# Mutating a minibinder against a histidine-containing phosphotransfer protein

An exposed histidine, of the kind this protein family uses to relay phosphoryl groups, marks the binding site on the target, a histidine-containing phosphotransfer protein from fabids. The binder was a 78-residue minibinder. All structures and binding changes came from a computer model judging predicted interfaces, and none was measured.

Target sequence: MVGIDLMHQQRLFVRNLKQQGILDNHFDQVLEIRTIDNPRFVLEVISMFLNDADNCVSELNRLLNEAVVDYTQVVNYCHQLRGSSASIGARLVAVASRELRLATDDMDQHRCLVAFDKLKDEYQNLKNNFNIITQIERTIVANHTRRRNVRP

Starting binder: MKFLSKKQQRILFRAMFEIIEDAKSKGIKLTEEELKEIFEDLYEEMLAMDDDDDDDDDDDIFADDVLEFQIRLFVRLN

Co-folded model of the target and the binder:
Amino acid sequence: MVGIDLMHQQRLFVRNLKQQGILDNHFDQVLEIRTIDNPRFVLEVISMFLNDADNCVSELNRLLNEAVVDYTQVVNYCHQLRGSSASIGARLVAVASRELRLATDDMDQHRCLVAFDKLKDEYQNLKNNFNIITQIERTIVANHTRRRNVRP
Amino acid sequence: MKFLSKKQQRILFRAMFEIIEDAKSKGIKLTEEELKEIFEDLYEEMLAMDDDDDDDDDDDIFADDVLEFQIRLFVRLN
């Protein structure tokens, strides 16, 4: 069946990302929760994550480049991004979010900007890979919907 | 709530999903406060799980950070 072949291709792509440490087993769970009753689950989870993370990164950029940094807000966005990243298995973004959080302990703006540069790089890499995963997933969903409930 | 291992995070995510799907099948729409209470109850149940010390993940995460994401997700899916 066409959908099974695309799912296999997607799982191989994900396995490569796990070998690189970009993703972890939490993302496998996201793929596995996909059911007939929730065919768009993977797309919705990735979409919500990307919207949430885009906002976190945008606000962190604004806050960390102000003359007087509001470290309470920086910490809050680090927690938010780490929670979302860990929940979907975005391992390197979660690690980078934690490193930025730790960098806030001494209120050292330069150290925080260095950690944030790393976070931005990891997030951009993740977005590129999620766009590929999403392209495959949209085709899987489209094939499922068009074929309806194909029975043997 | 303190920290969650990777295993605990996965079990919690699945359990929350299943509870919300069951509620939807019964026409029940759970509020944000109800979802938070369910998460916290599941977290307490998971404290008794066999999650051996030396086999725990290096990437333990603060449970409140996981809670905030899951609530936003499940409110959206609800």

The binder's D65 began hydrogen-bonded to that histidine, H79. Nearby, binder helix 3 lay across the target's M48 and S84, while helix 1 ran along the target's H26, Q29 and I33. Every mutation below was made in the binder, starting from the current lead, the best design up to that point.

## Step 1: R14S

R14S weakened the modelled interaction. The arginine, in helix 1, had only grazed the target's Q29, E32 and I33. The serine variant could not be placed reliably, so its contacts were unknown, though a longer or positive side chain may suit the neighbourhood of acidic E32.

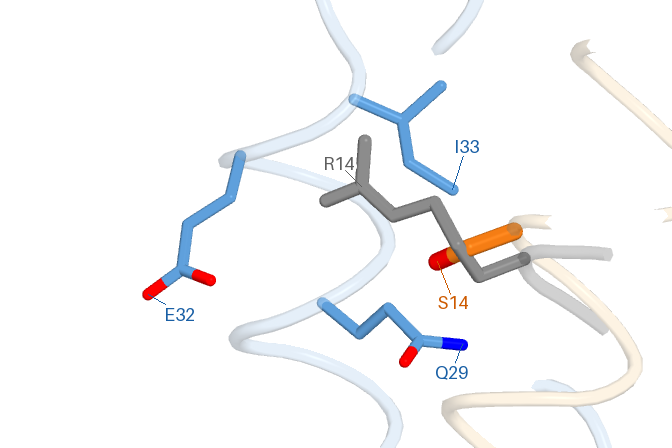
R14S laid onto the earlier design's pose near target Q29, E32 and I33, with the old side chain gray, the new one orange and target residues blue. Only one of the repeated predictions is pictured each time, with dashes for its possible hydrogen bonds; the text goes by what most predictions agree on, which may be fewer bonds.

## Step 2: R14K

With R14K the modelled interaction grew stronger, and this variant became the current lead. Lysine only brushed the target's Q29, while the binder's loop residue D59 gained contact with the target's R98. Unlike serine, lysine kept length and charge, but its sparse contacts did not explain its advantage over arginine.

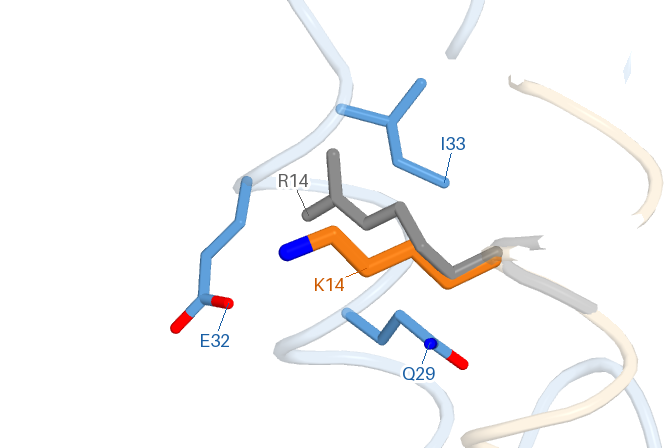
R14K beside target Q29, E32 and I33.

## Step 3: Q9L and R72K

Together, Q9L and R72K made the modelled interaction far weaker. In helix 1, leucine settled against the target's H26 and A86, which glutamine had only skimmed. In helix 3, lysine preserved arginine's contact with the target's M48 and its salt bridge to D52. The binder's D59 lost its salt bridge to the target's R98, but neither mutation could be blamed individually.

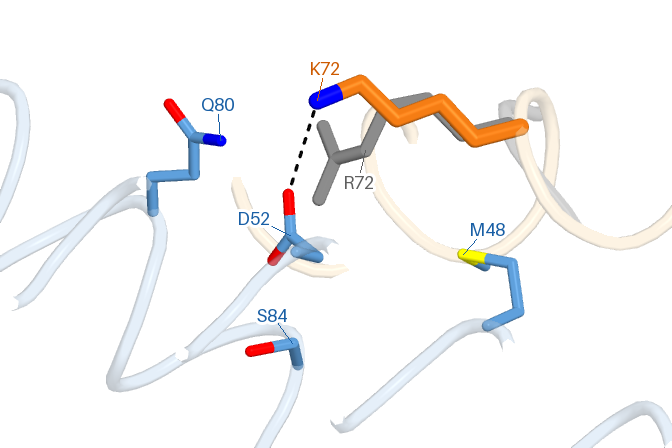
R72K among target M48, D52, Q80 and S84.

## Step 4: R10P

The modelled interaction weakened with R10P. Arginine had rested against the target's N25, H26 and Q29. Proline kept only H26 and a backbone hydrogen bond to Q29, and the link between binder D59 and target R98 disappeared. The smaller footprint may have mattered in this lead.

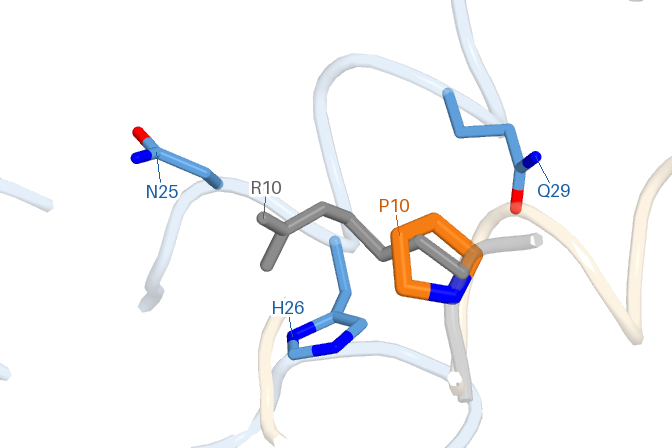
R10P near target N25, H26 and Q29.

## Step 5: E21W and D65T

Combining E21W with D65T left the modelled interaction much weaker. The binder's E21 had hydrogen-bonded to the target's N38, and its D65 to H79. No dependable pose emerged for the variant. Tryptophan's bulk, threonine's shorter, uncharged side chain, or both could have been responsible.

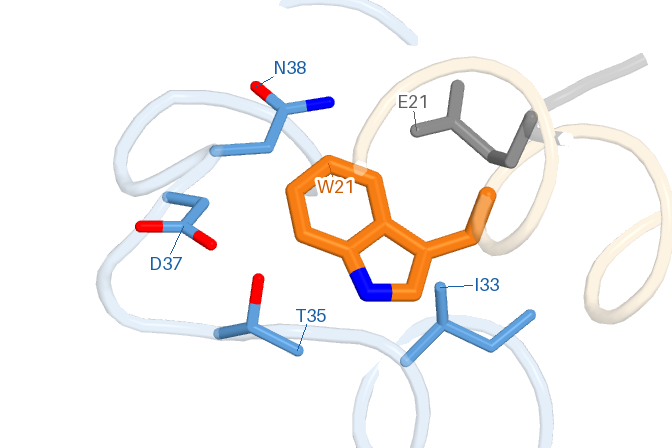
E21W near target I33, T35, D37 and N38.

## Step 6: F13M

F13M gave a weaker modelled interaction. The phenylalanine in helix 1 had nestled against the target's Q29, I33 and F41, whereas methionine made only glancing contact with V30 and S87. The salt bridge to the target's R98 also shifted from binder D59 to D58. A broad, rigid ring probably filled this partly nonpolar surface better than a flexible chain.

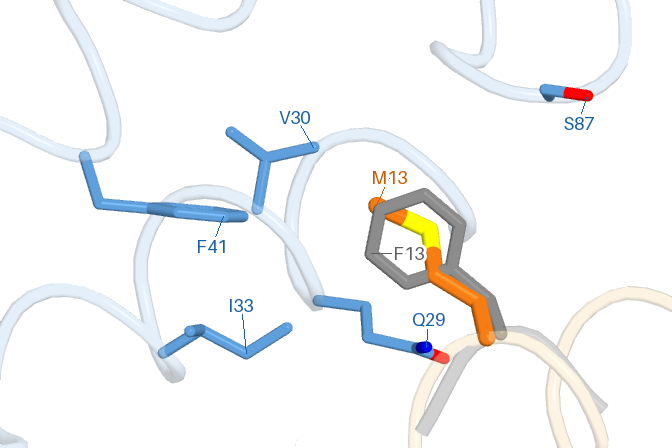
F13M among target Q29, V30, I33, F41 and S87.

## Step 7: R76Y

R76Y sharply weakened the modelled interaction. From helix 3, arginine had formed a salt bridge with the target's E44, hydrogen-bonded to S47 and leaned on M48. Tyrosine could not supply the charge, which may have mattered in this lead, but the variant's pose was too uncertain to tell.

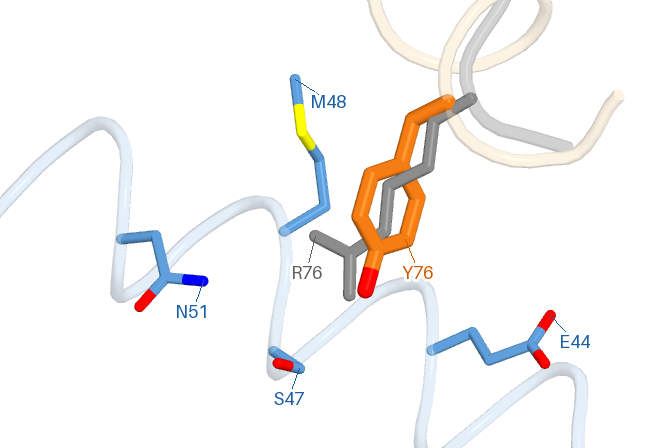
R76Y near target E44, S47, M48 and N51.

## Step 8: S5T

S5T left the modelled interaction essentially unchanged and was not kept. Neither serine nor threonine at this loop position made lasting contact with the target, so the extra methyl group apparently had little to act on.

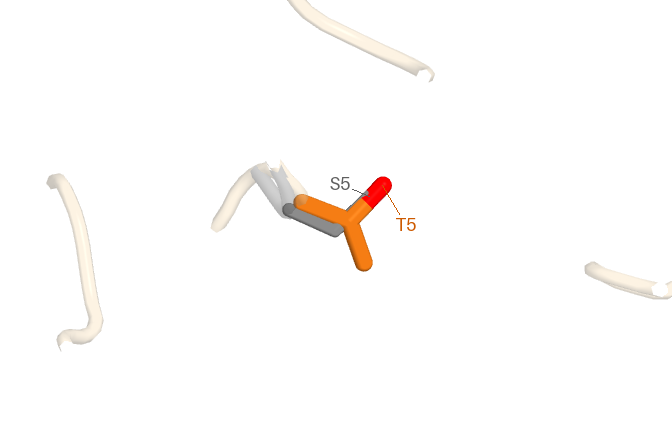
S5T, with no target residue close enough to be drawn.

## Step 9: Q70F

Q70F strengthened the modelled interaction and joined R14K in the current lead. Glutamine at this helix 3 position had made no consistent contact, but phenylalanine reached the target's S87, whose small side chain plausibly left room for a ring.

Helix 1 changed its contacts too. The binder's Q9 gained a hydrogen bond to the target's H26, and F13 came against H26 and S87. The binder's K6 left H26 and no longer sat near the target's like-charged R91. The benefit may therefore have been partly indirect.

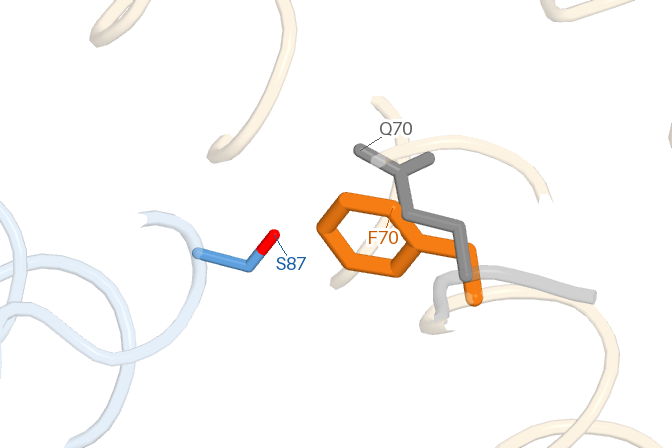
Q70F beside target S87.

## Step 10: F62N and R76Y

When F62N was paired with R76Y, the modelled interaction became stronger, and both mutations were carried forward. The loop phenylalanine had lain against the target's H79, a contact that asparagine gave up. Tyrosine retained arginine's contacts with the target's S47 and M48 and added a hydrogen bond to N51. The binder's R10 also gained contact with the target's Q29.

A ring bearing a hydroxyl seemed suited to a methionine flanked by polar residues. Yet R76Y had fared badly in step 7, when Q70F and F62N were absent and arginine still had a salt bridge to lose. Its effect apparently depended on context, and the gain could be credited only to the pair.

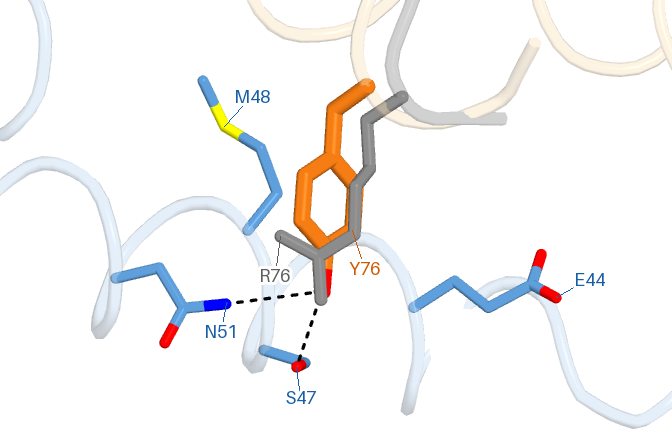
R76Y beside target E44, S47, M48 and N51.

## Step 11: R10P and E21L

A weaker modelled interaction followed from R10P with E21L. Proline lost the target's N25 but still met H26 and Q29, and leucine matched glutamate's contacts with I33, N38 and F41. Elsewhere, the salt bridge from binder K14 to target E32 vanished, as did the hydrogen bond from binder Y76 to target N51. These indirect losses may have contributed.

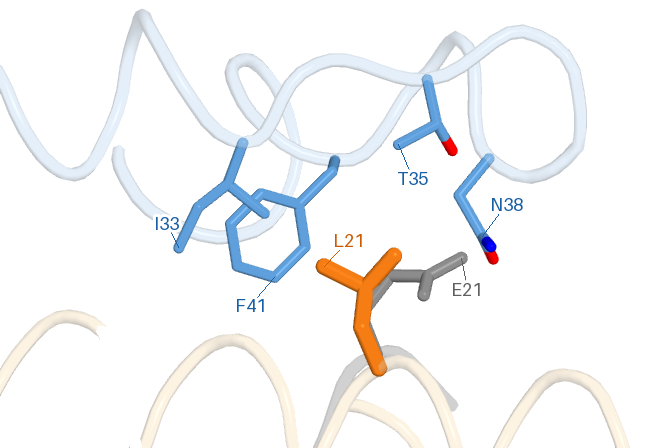
E21L, made with R10P, near target I33, T35, N38 and F41.

## Step 12: E21L

Alone, E21L made little difference to the modelled interaction and was set aside. Leucine stayed against the target's N38 and F41 but lost I33, and the binder's D60 lost its salt bridges to the target's R82 and R98. In this lead, position 21 evidently did not require a negative charge.

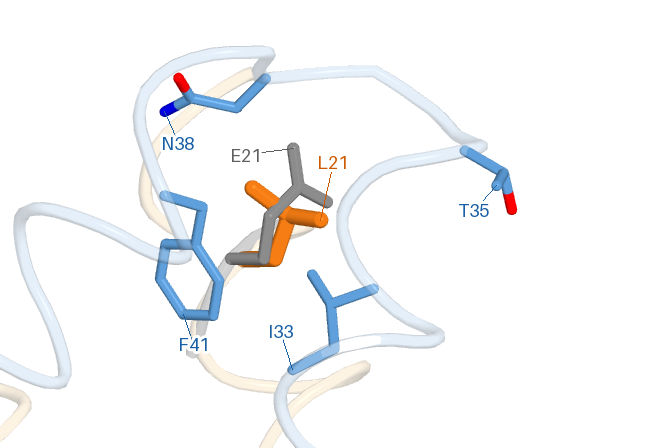
E21L near target I33, T35, N38 and F41.

## Step 13: L77R

The modelled interaction was far weaker after L77R. Leucine, near the end of helix 3, had fitted against the target's F41 and E44, and the arginine variant had no trustworthy pose. Although E44 offered an opposite charge, a long, charged side chain was probably a poor substitute for leucine's nonpolar contact with F41.

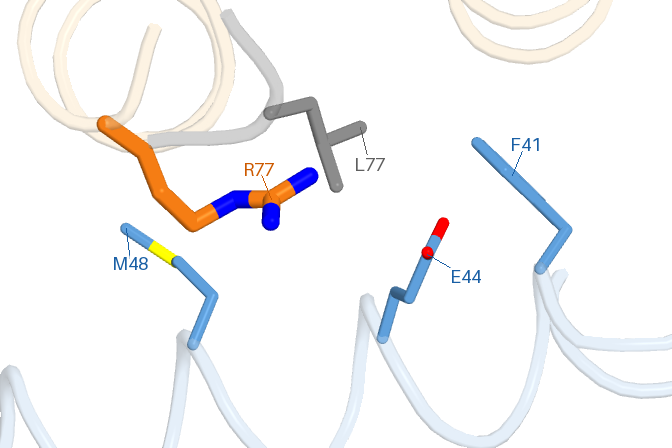
L77R laid onto the earlier design's pose near target F41, E44 and M48.

## Step 14: F69M

F69M made the modelled interaction weaker. Methionine touched the same target residues as phenylalanine, namely M48, S84 and S87, and the binder's Y76 even added contact with the target's S47. The contacts thus did not explain the loss, although a flat ring may have covered this surface more snugly.

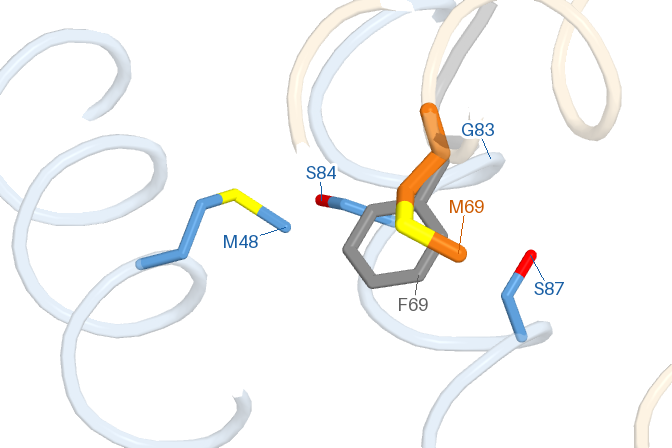
F69M among target M48, G83, S84 and S87.

## Step 15: R10P

R10P alone left the modelled interaction about level this time, and the current lead stood. As in step 4, proline kept the target's H26 and a backbone hydrogen bond to Q29. The binder's K14 and D60 lost their salt bridges, but its D60 backbone and I61 engaged the target's R82, and its F13 reached A86. These gains may have offset the losses. R10P and E21L were thus each tolerated in this lead, though not together.

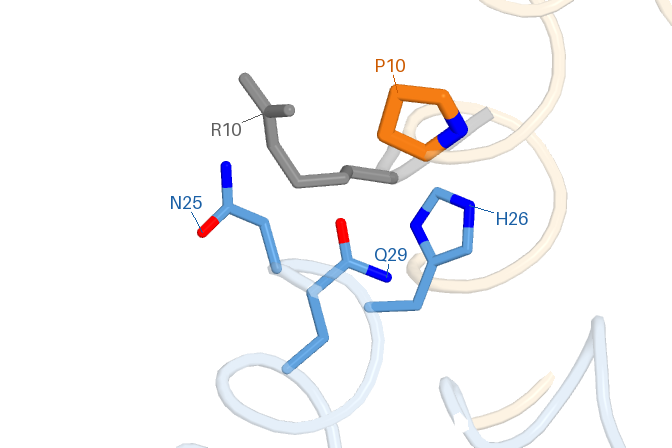
R10P beside target N25, H26 and Q29.

## Step 16: D65G and E68L

D65G with E68L weakened the modelled interaction. Glycine gave up aspartate's hydrogen bond to the target's H79 and only skimmed H79, G83 and S84. Leucine reached the target's Q80, where glutamate had made no stable contact. Some contacts formed elsewhere, but the bonds from binder D60 to target R98 and from binder Y76 to target N51 broke. Losing the histidine's partner was a plausible cause, though the mutations were not separated.

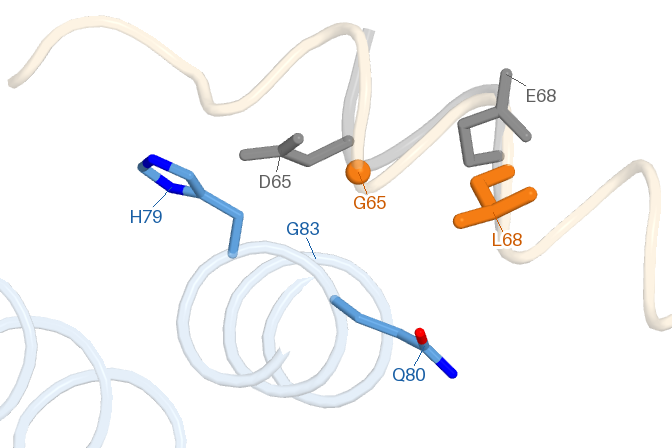
D65G and E68L near target H79, Q80 and G83.

## The final design

The best design was the lead from step 10, carrying R14K, F62N, Q70F and R76Y. Its modelled interaction was far stronger than that of the starting binder, and its interface was predicted with confidence.

Final binder: MKFLSKKQQRILFKAMFEIIEDAKSKGIKLTEEELKEIFEDLYEEMLAMDDDDDDDDDDDINADDVLEFFIRLFVYLN

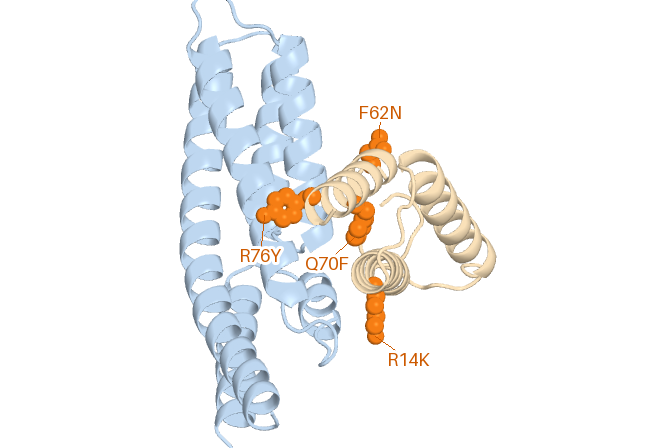
The final complex, with the target pale blue, the binder pale orange and side chains that differ from the start as orange spheres.

## What this target wants

The predictions favored a nonpolar core, with binder F13 against target H26 and S87, F69 against M48, S84 and S87, and L77 against F41. Phenylalanine was also preferred to glutamine at binder position 70, although its own contact did not persist in the final model. The binder's F17, I20 and L73 completed the core but were never varied.

Around the core, the favored design placed complementary polar groups: binder K14 by target E32, D60 by R82 and R98, D65 by H79, and R72 by D52. Both pairs of mutations that replaced D65 did worse, as did the pair that replaced R72. Tyrosine at binder position 76 met the target's S47, M48 and N51, but was favored only alongside N62 and F70.

The predictions argued against methionine at binder positions 13 and 69, serine at 14 and arginine at 77. Proline at 10 was neutral at best, while threonine at 5 and leucine alone at 21 offered no gain.